# Shaping a Minibinder Against a YbaB/EbfC Family Protein

The binder covers a mostly helical surface of its target, a YbaB/EbfC family DNA-binding protein. This surface runs from an exposed tryptophan and leucine to a stretch rich in aspartate and glutamate, with a loop alongside. The 94-residue binder meets it mainly through helices 3 and 4.

Target sequence: MSHPAPYPVRLADEITRQLGQLSDHLSQLPPPQAAQVIARVLDPDNGVLGGVTHLVITGSHFAKSEAERGALPAEVWLAMGRAANELHDISLDLDEHQDLLQHLGTRPATSAAKPPAPAPLVVRRRR

Starting binder sequence: PSKSEIAEALKKEFLKFLKENPNASNEEVAKFFIDFFREQGFDITEYEIEFTREGAFMIYKAFKRARSHGTLAKFKKYLKKSIEIILTAALRMN

Co-folded model of the target and the binder:
Amino acid sequence: MSHPAPYPVRLADEITRQLGQLSDHLSQLPPPQAAQVIARVLDPDNGVLGGVTHLVITGSHFAKSEAERGALPAEVWLAMGRAANELHDISLDLDEHQDLLQHLGTRPATSAAKPPAPAPLVVRRRR
Amino acid sequence: PSKSEIAEALKKEFLKFLKENPNASNEEVAKFFIDFFREQGFDITEYEIEFTREGAFMIYKAFKRARSHGTLAKFKKYLKKSIEIILTAALRMN
Repeated sequence: MSHPAPYPVRLADEITRQLGQLSDHLSQLPPPQAAQVIARVLDPDNGVLGGVTHLVITGSHFAKSEAERGALPAEVWLAMGRAANELHDISLDLDEHQDLLQHLGTRPATSAAKPPAPAPLVVRRRR
Repeated sequence: PSKSEIAEALKKEFLKFLKENPNASNEEVAKFFIDFFREQGFDITEYEIEFTREGAFMIYKAFKRARSHGTLAKFKKYLKKSIEIILTAALRMN
């Protein structure tokens, strides 16, 4: 490439790639380890979801500045601010389950007795 | 005062407001937030008003959800952060 993207743009691309890698790992992890990762990802303060929310808040500041100079419609600023609030609300809703995820994550992956087969709730054939 | 101090003060006053006004409308909650910020000396223009209203509606939604689910302790735990999002996104803190 004769003109690579600026470092912060490349950083955004690397974060995107690493999120994909994490998703792939999650599909392979035993349940206690997967629960630990999910709990970390969803943490409103110190997790990936909180980090994305912070990025959207930072984008809202940018959009407000550009609206004040007339370079963007104010609706962009309002949309980004709404998105930040909605992301935070989603994180709070998911955090109601944090104790259950943390409980599962503290179990040893190899020490549990083989769980009994769950009783079938519904047997569904092709429909 | 700092963003953290303002958010803590609003958290305390809002929890008192909710206790005293268990059937507040969305608009009453929004007015409470706007009035509080004006009392702190923020110059809130048309767009900041709209942004603050939307943030207040979302916080009140989270309260109603937590009340319905019996999870008010978790709502209170994060309320200061929820307020700080409005302050940071709607108002520039120097």

Every structure and every effect on binding here is computed rather than measured. Each variant carries substitutions in the binder and is compared with the working design, the best design up to that point.

## 1. Lys81Tyr

Problem: Is the Lys81Tyr variant predicted to bind worse than the starting design?

Solution: Yes, it is worse. On helix 4, Lys81 forms a salt bridge with target Asp45, hydrogen-bonds to the backbone of target Pro44 and rests against target His88. Tyrosine is bulky and neutral, which may suit this loop poorly, though its placement is uncertain. Lys81 stays.

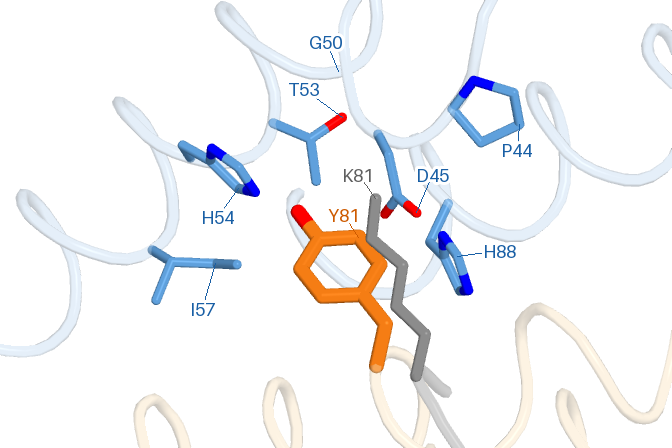
Lys81Tyr near target Pro44, Asp45 and His88, with the old side chain gray, the new one orange and target residues blue. These views use one predicted model apiece and draw its polar contacts as dashes; only those that persist from model to model count as bonds in the text.

## 2. Lys81His and Ile86Gln

Problem: Are Lys81His and Ile86Gln together expected to leave the target bound more firmly?

Solution: No, about as firmly. Histidine replaces the lysine at the target loop, and glutamine replaces an isoleucine that only grazes target Asn85. Neither can be placed reliably. Lysine may therefore be replaceable, but the two effects cannot be separated, and neither substitution is kept.

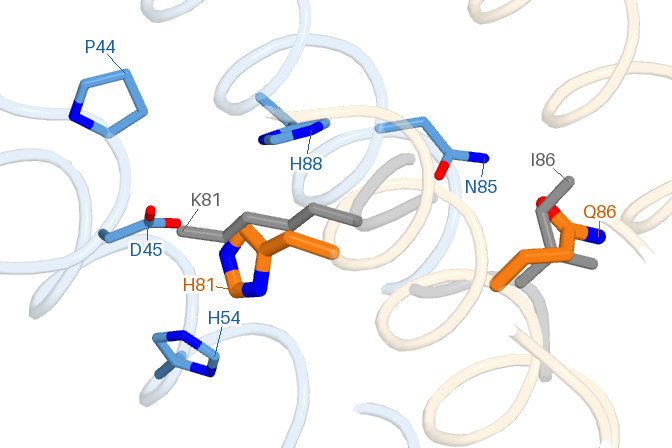
Lys81His and Ile86Gln with target Pro44, Asp45, Asn85 and His88.

## 3. Arg92Pro

Problem: Is Arg92Pro predicted to be affinity-enhancing, affinity-reducing or neutral?

Solution: Neutral. Arg92, in a binder loop, pairs with target Glu68 and hydrogen-bonds to target Ser65, but sits near the positive target Lys64. Losing attraction and repulsion together may balance out, although proline's position is unresolved. The working design is unchanged.

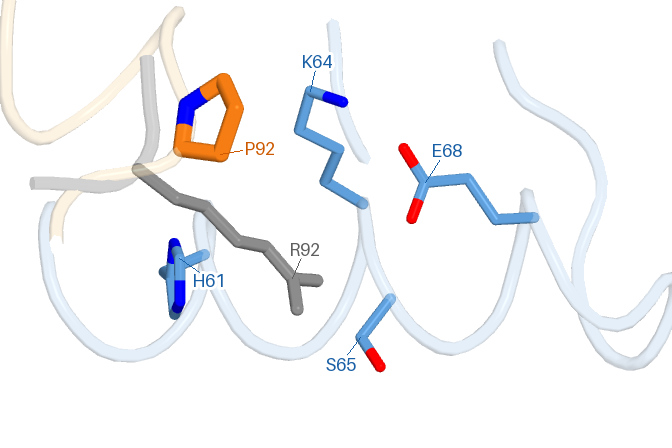
Arg92Pro beside target Lys64, Ser65 and Glu68.

## 4. Tyr78Phe

Problem: Is modelled binding worse for Tyr78Phe than for the working design?

Solution: Yes, it is worse. Tyr78 on helix 4 lies against target Pro44, Leu92 and Asp95, hydrogen-bonding to the last. Phenylalanine has no dependable pose, but it lacks only the hydroxyl, suggesting that a polar group on the ring helps here. Tyr78 stays.

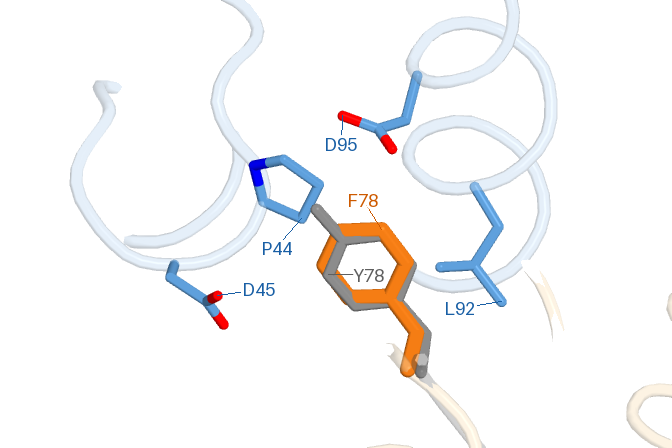
Tyr78Phe among target Pro44, Leu92 and Asp95.

## 5. Glu54Phe

Problem: Does Glu54Phe give a firmer predicted hold on the target?

Solution: Yes, firmer. Glu54 on helix 3 forms a salt bridge with target Arg82, whereas phenylalanine spreads across target Arg82, Asn85 and Glu86. Broader packing, or removing a negative charge near target Glu86, may explain the gain.

Elsewhere, binder Glu50 leaves target Leu78, and binder Arg65 and Tyr78 lose their respective hydrogen bonds to the target's Asp89 backbone and Asp95. Glu54Phe enters the working design.

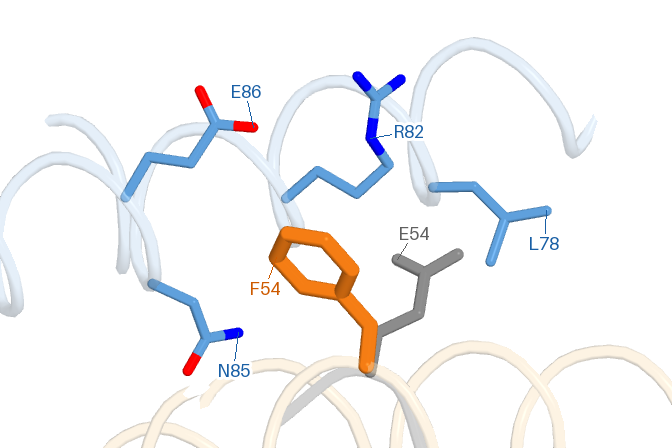
Glu54Phe with target Arg82, Asn85 and Glu86.

## 6. Phe54Arg

Problem: Is Phe54Arg expected to bind worse than the new working design?

Solution: Yes, it is worse. The ring covering target Arg82, Asn85 and Glu86 gives way to a positive side chain. Repulsion from target Arg82 is plausible, though no trustworthy structure confirms it. Phe54 stays.

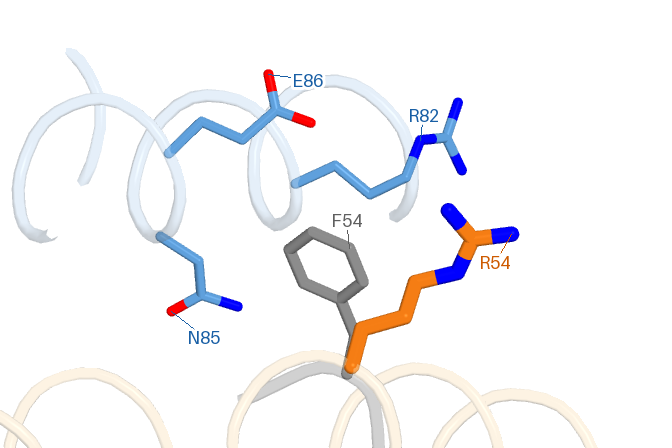
Phe54Arg near target Arg82, Asn85 and Glu86.

## 7. Phe51Gln

Problem: Does Phe51Gln enhance predicted affinity, reduce it or leave it unchanged?

Solution: It enhances it. Phe51 on helix 3 touches target Leu78 and Gly81. Glutamine keeps those contacts, reaches target Trp77 and hydrogen-bonds to its backbone. The slimmer amide probably satisfies a polar group that a phenyl ring cannot. Phe51Gln is carried forward.

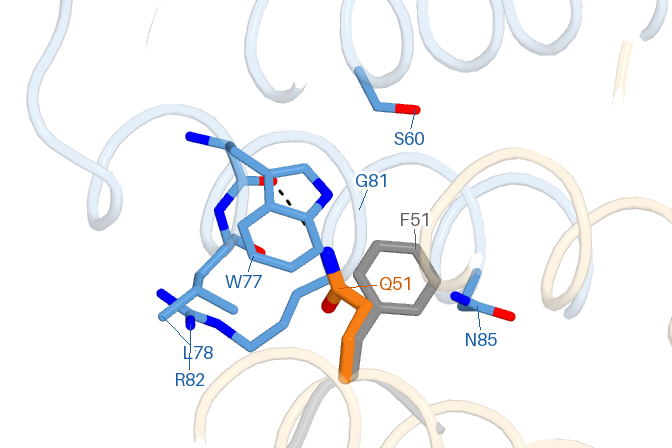
Phe51Gln beside target Trp77, Leu78 and Gly81.

## 8. Glu48Asp

Problem: Is computed binding worse with Glu48Asp?

Solution: No, it is about equivalent. Either acid on helix 3 forms a salt bridge with target Lys64. The shorter aspartate loses contact with target Trp77 but escapes the like charge of target Glu68, perhaps an even trade. Glu48 stays.

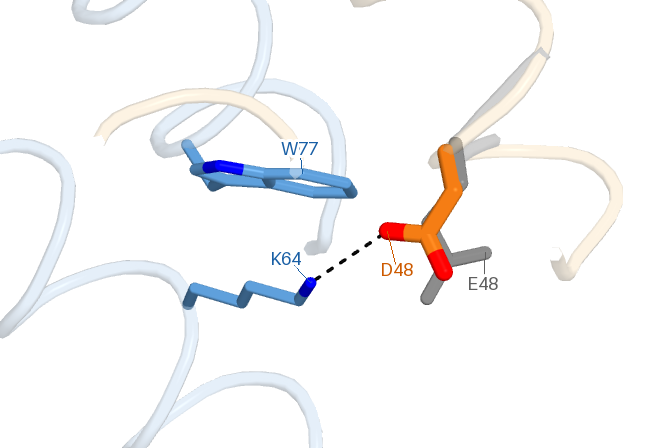
Glu48Asp with target Lys64 and Trp77.

## 9. Ser82Gln

Problem: Is the target predicted to be held more firmly with Ser82Gln?

Solution: No, far less firmly. Ser82 on helix 4 hydrogen-bonds to target His88. Glutamine can also form hydrogen bonds but may be too long for this space; its arrangement remains uncertain. Ser82 stays.

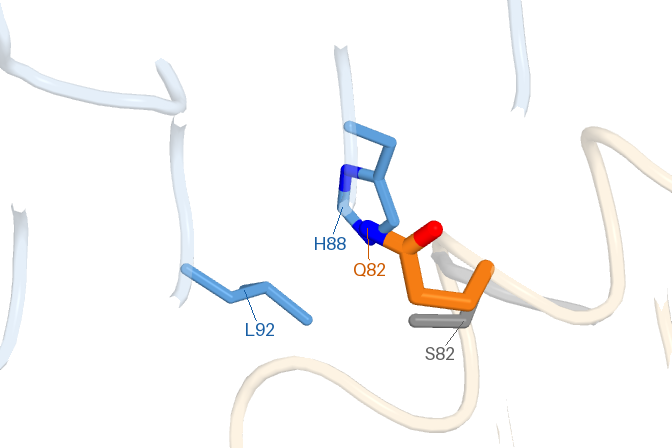
Ser82Gln laid onto the earlier design's pose, near target His88 and Leu92.

## 10. Met58Lys

Problem: Would you classify Met58Lys as enhancing, reducing or neutral for predicted affinity?

Solution: Strongly reducing. Met58 on helix 3 lies across target Asn85, Glu86 and Asp89. Lysine forms salt bridges with those acids but leaves target Asn85, while binder Glu50 gains a bridge to target Arg82.

Farther away, binder Arg65 loses its bridge to target Glu96, and binder Arg92 loses packing with target His61 and its hydrogen bond to target Ser65. The new charge pairs may not repay these losses and the cost of stripping water from lysine. Met58 stays.

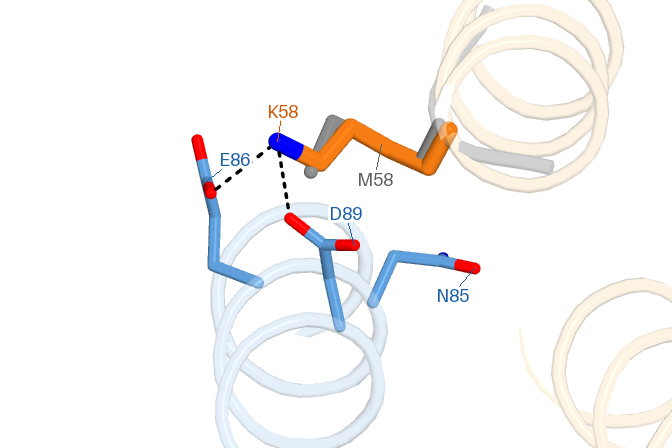
Met58Lys against target Asn85, Glu86 and Asp89.

## 11. Glu50Asp and Ser82Gln

Problem: Is the variant combining Glu50Asp and Ser82Gln predicted to bind worse?

Solution: Yes, far worse. Glu50 on helix 3 only brushes target Leu78 and Arg82, while Ser82 bonds to target His88. Neither replacement is reliably positioned. Ser82Gln alone causes a large drop, so it probably dominates, and Glu50Asp does not rescue it. Both are discarded.

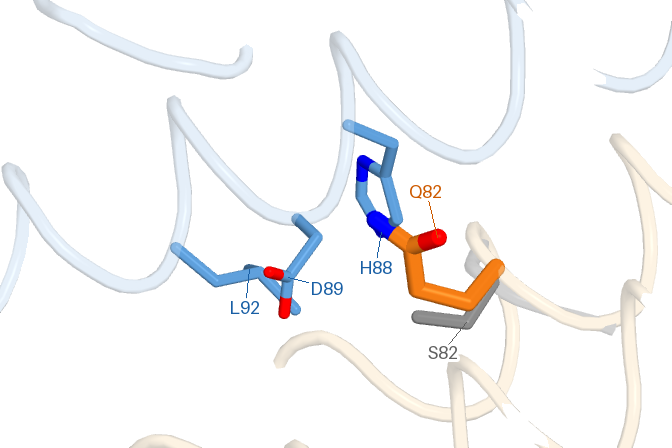
Ser82Gln in this variant, laid onto the earlier design's pose, with target His88, Asp89 and Leu92.

## 12. Thr88Val

Problem: Does Thr88Val tighten the modelled grip on the target?

Solution: No, it is about as firm. Both side chains on helix 4 rest against target Ile57, suggesting that their shared branched shape matters more than the hydroxyl. Packing with target Lys64 passes from binder Arg92 to Glu48. Thr88 stays.

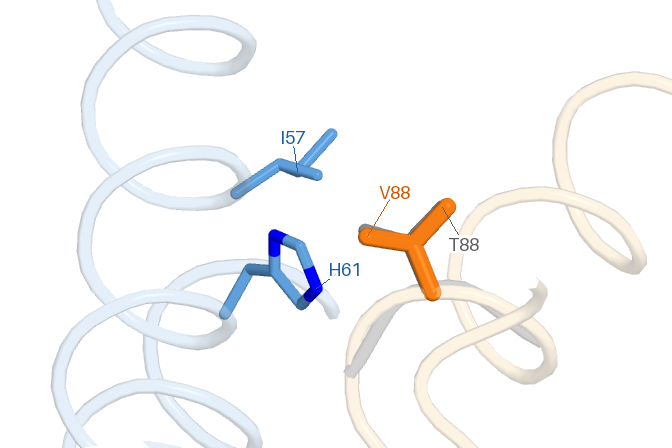
Thr88Val beside target Ile57 and His61.

## 13. Arg65His

Problem: Is Arg65His expected to bind worse than the working design?

Solution: Yes, far worse. Arg65 on helix 3 forms salt bridges with target Asp89, Asp93 and Glu96 and, in this working design, hydrogen-bonds to the target's Asp89 backbone. Histidine's contacts are uncertain, but a shorter, mostly neutral side chain probably cannot span this acidic cluster. Arg65 stays.

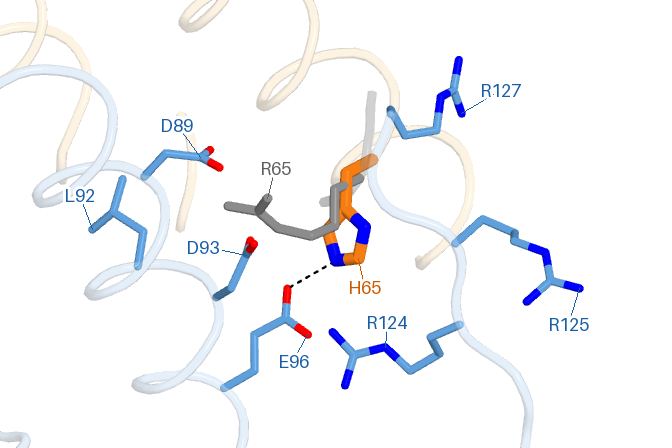
Arg65His near target Asp89, Asp93 and Glu96.

## 14. Phe54Asn

Problem: Is the computed effect of Phe54Asn affinity-enhancing, affinity-reducing or neutral?

Solution: Neutral. Asparagine keeps contact with target Arg82 but leaves target Asn85 and Glu86, while binder Glu50 regains target Leu78. Since glutamate and arginine both rank below phenylalanine, being uncharged may matter more here than having a large ring. Phe54 stays.

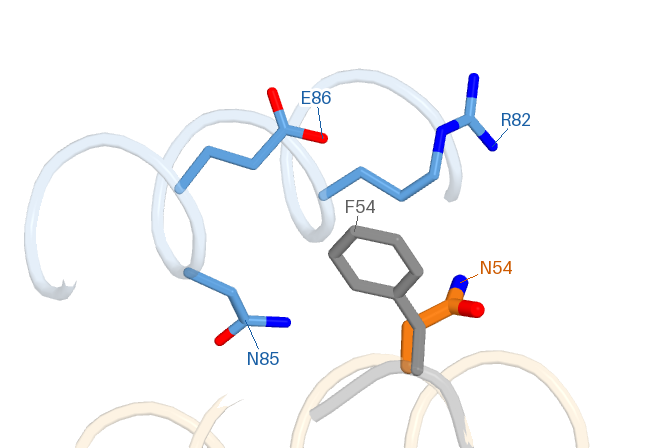
Phe54Asn with target Arg82, Asn85 and Glu86.

## 15. Tyr78Leu

Problem: Is Tyr78Leu predicted to leave the target bound more firmly?

Solution: No, far less firmly. Tyrosine spans target Pro44, Leu92 and Asp95, whereas leucine reaches only target Leu92. It apparently lacks the reach and polarity that this site favors. Tyr78 stays.

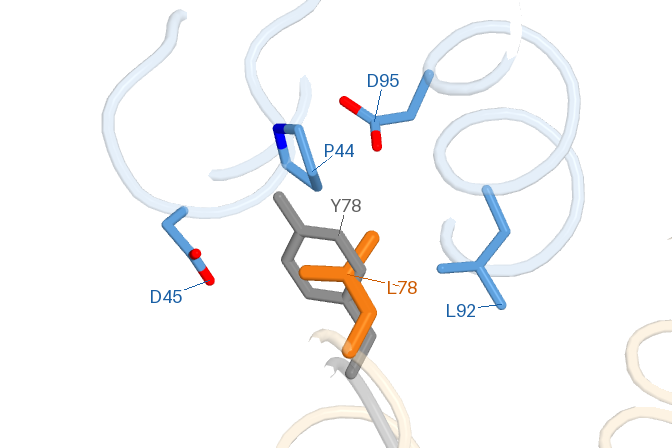
Tyr78Leu among target Pro44, Leu92 and Asp95.

## 16. Tyr78His and Arg92Gly

Problem: Is predicted binding worse with Tyr78His and Arg92Gly together?

Solution: No, it is far better. Histidine keeps a ring against target Pro44 and Leu92 and hydrogen-bonds to target Asp95, which tyrosine in the working design does not.

Glycine gives up arginine's contacts, including the salt bridge with target Glu68, but its backbone hydrogen-bonds to target His61. Binder Glu48 also gains packing with target Lys64. A polar ring and a more flexible loop may both help, but neither can be credited alone. Both are carried forward.

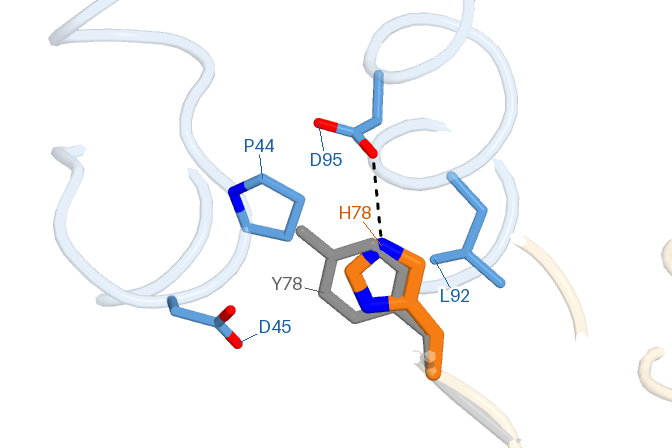
Tyr78His with target Pro44, Leu92 and Asp95.

## 17. Gly55Tyr

Problem: Does Gly55Tyr raise, lower or preserve modelled affinity?

Solution: It lowers it sharply. Gly55 on helix 3 scarcely meets target Asn85. Tyrosine presses against target Gly81 and Asn85 and hydrogen-bonds to the target backbone at Gly81 and Arg82. However, binder Gln51 loses its bond to target Trp77 and its contact with target Gly81, suggesting that the ring crowds out a useful neighbor. Gly55 stays.

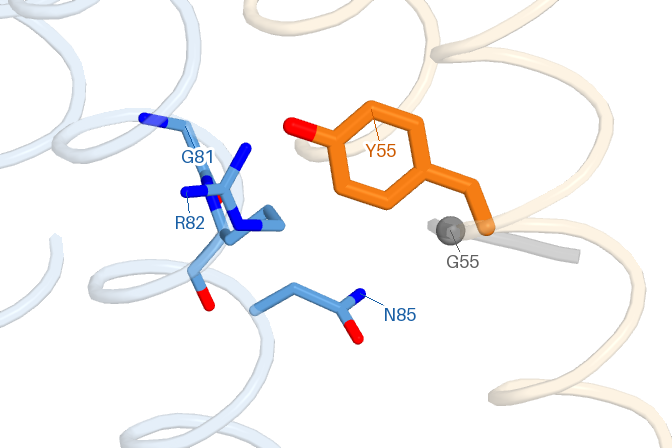
Gly55Tyr beside target Gly81, Arg82 and Asn85.

## 18. Ile86Leu

Problem: Is a firmer hold on the target expected with Ile86Leu?

Solution: No, it is about the same. Both isomers on helix 4 only skim target Asn85, which may explain the tolerance. Binder Ala89 gains contact with target Gly81 without evident benefit. Ile86 stays.

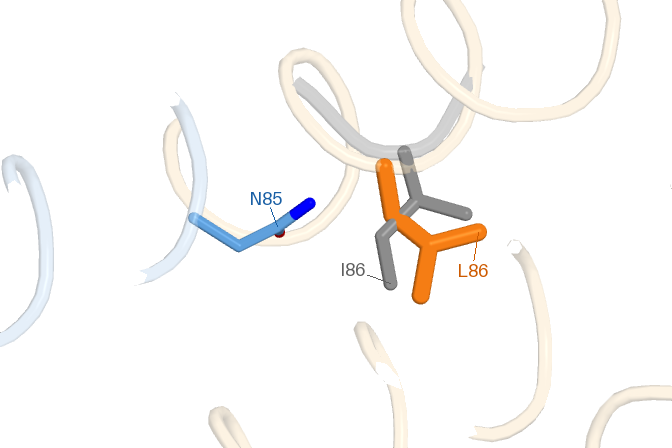
Ile86Leu near target Asn85.

## What this target wants

The best design carries Phe51Gln, Glu54Phe, Tyr78His and Arg92Gly. It has a confidently modelled interface and is predicted to bind far better than the start.

Final binder sequence: PSKSEIAEALKKEFLKFLKENPNASNEEVAKFFIDFFREQGFDITEYEIEQTRFGAFMIYKAFKRARSHGTLAKFKKHLKKSIEIILTAALGMN

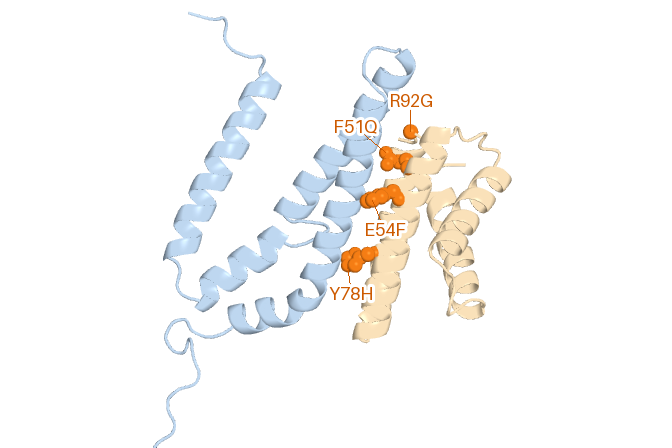
The final complex, with the target pale blue, the binder pale orange and side chains that differ from the start as orange spheres.

Along binder helix 3, the predictions favor an amide at 51 for the target's Trp77 backbone, an uncharged residue at 54, glycine at 55 and methionine at 58. The target's acidic stretch favors a long, positive side chain at binder position 65. Binder Tyr47 and Lys61 add packing and charge pairing, though neither is varied here.

Along binder helix 4, they favor a polar ring at 78, lysine over tyrosine at 81 and a small hydrogen-bonding residue at 82. Histidine at 78 paired with glycine at loop position 92 fares best. Binder positions 48, 86 and 88 tolerate conservative substitutions.

The predictions disfavor charge at binder position 54, lysine at 58, bulk at 55 or 82, histidine at 65 and purely nonpolar side chains at 78. They also suggest judging a new salt bridge or hydrogen bond together with the contacts it displaces.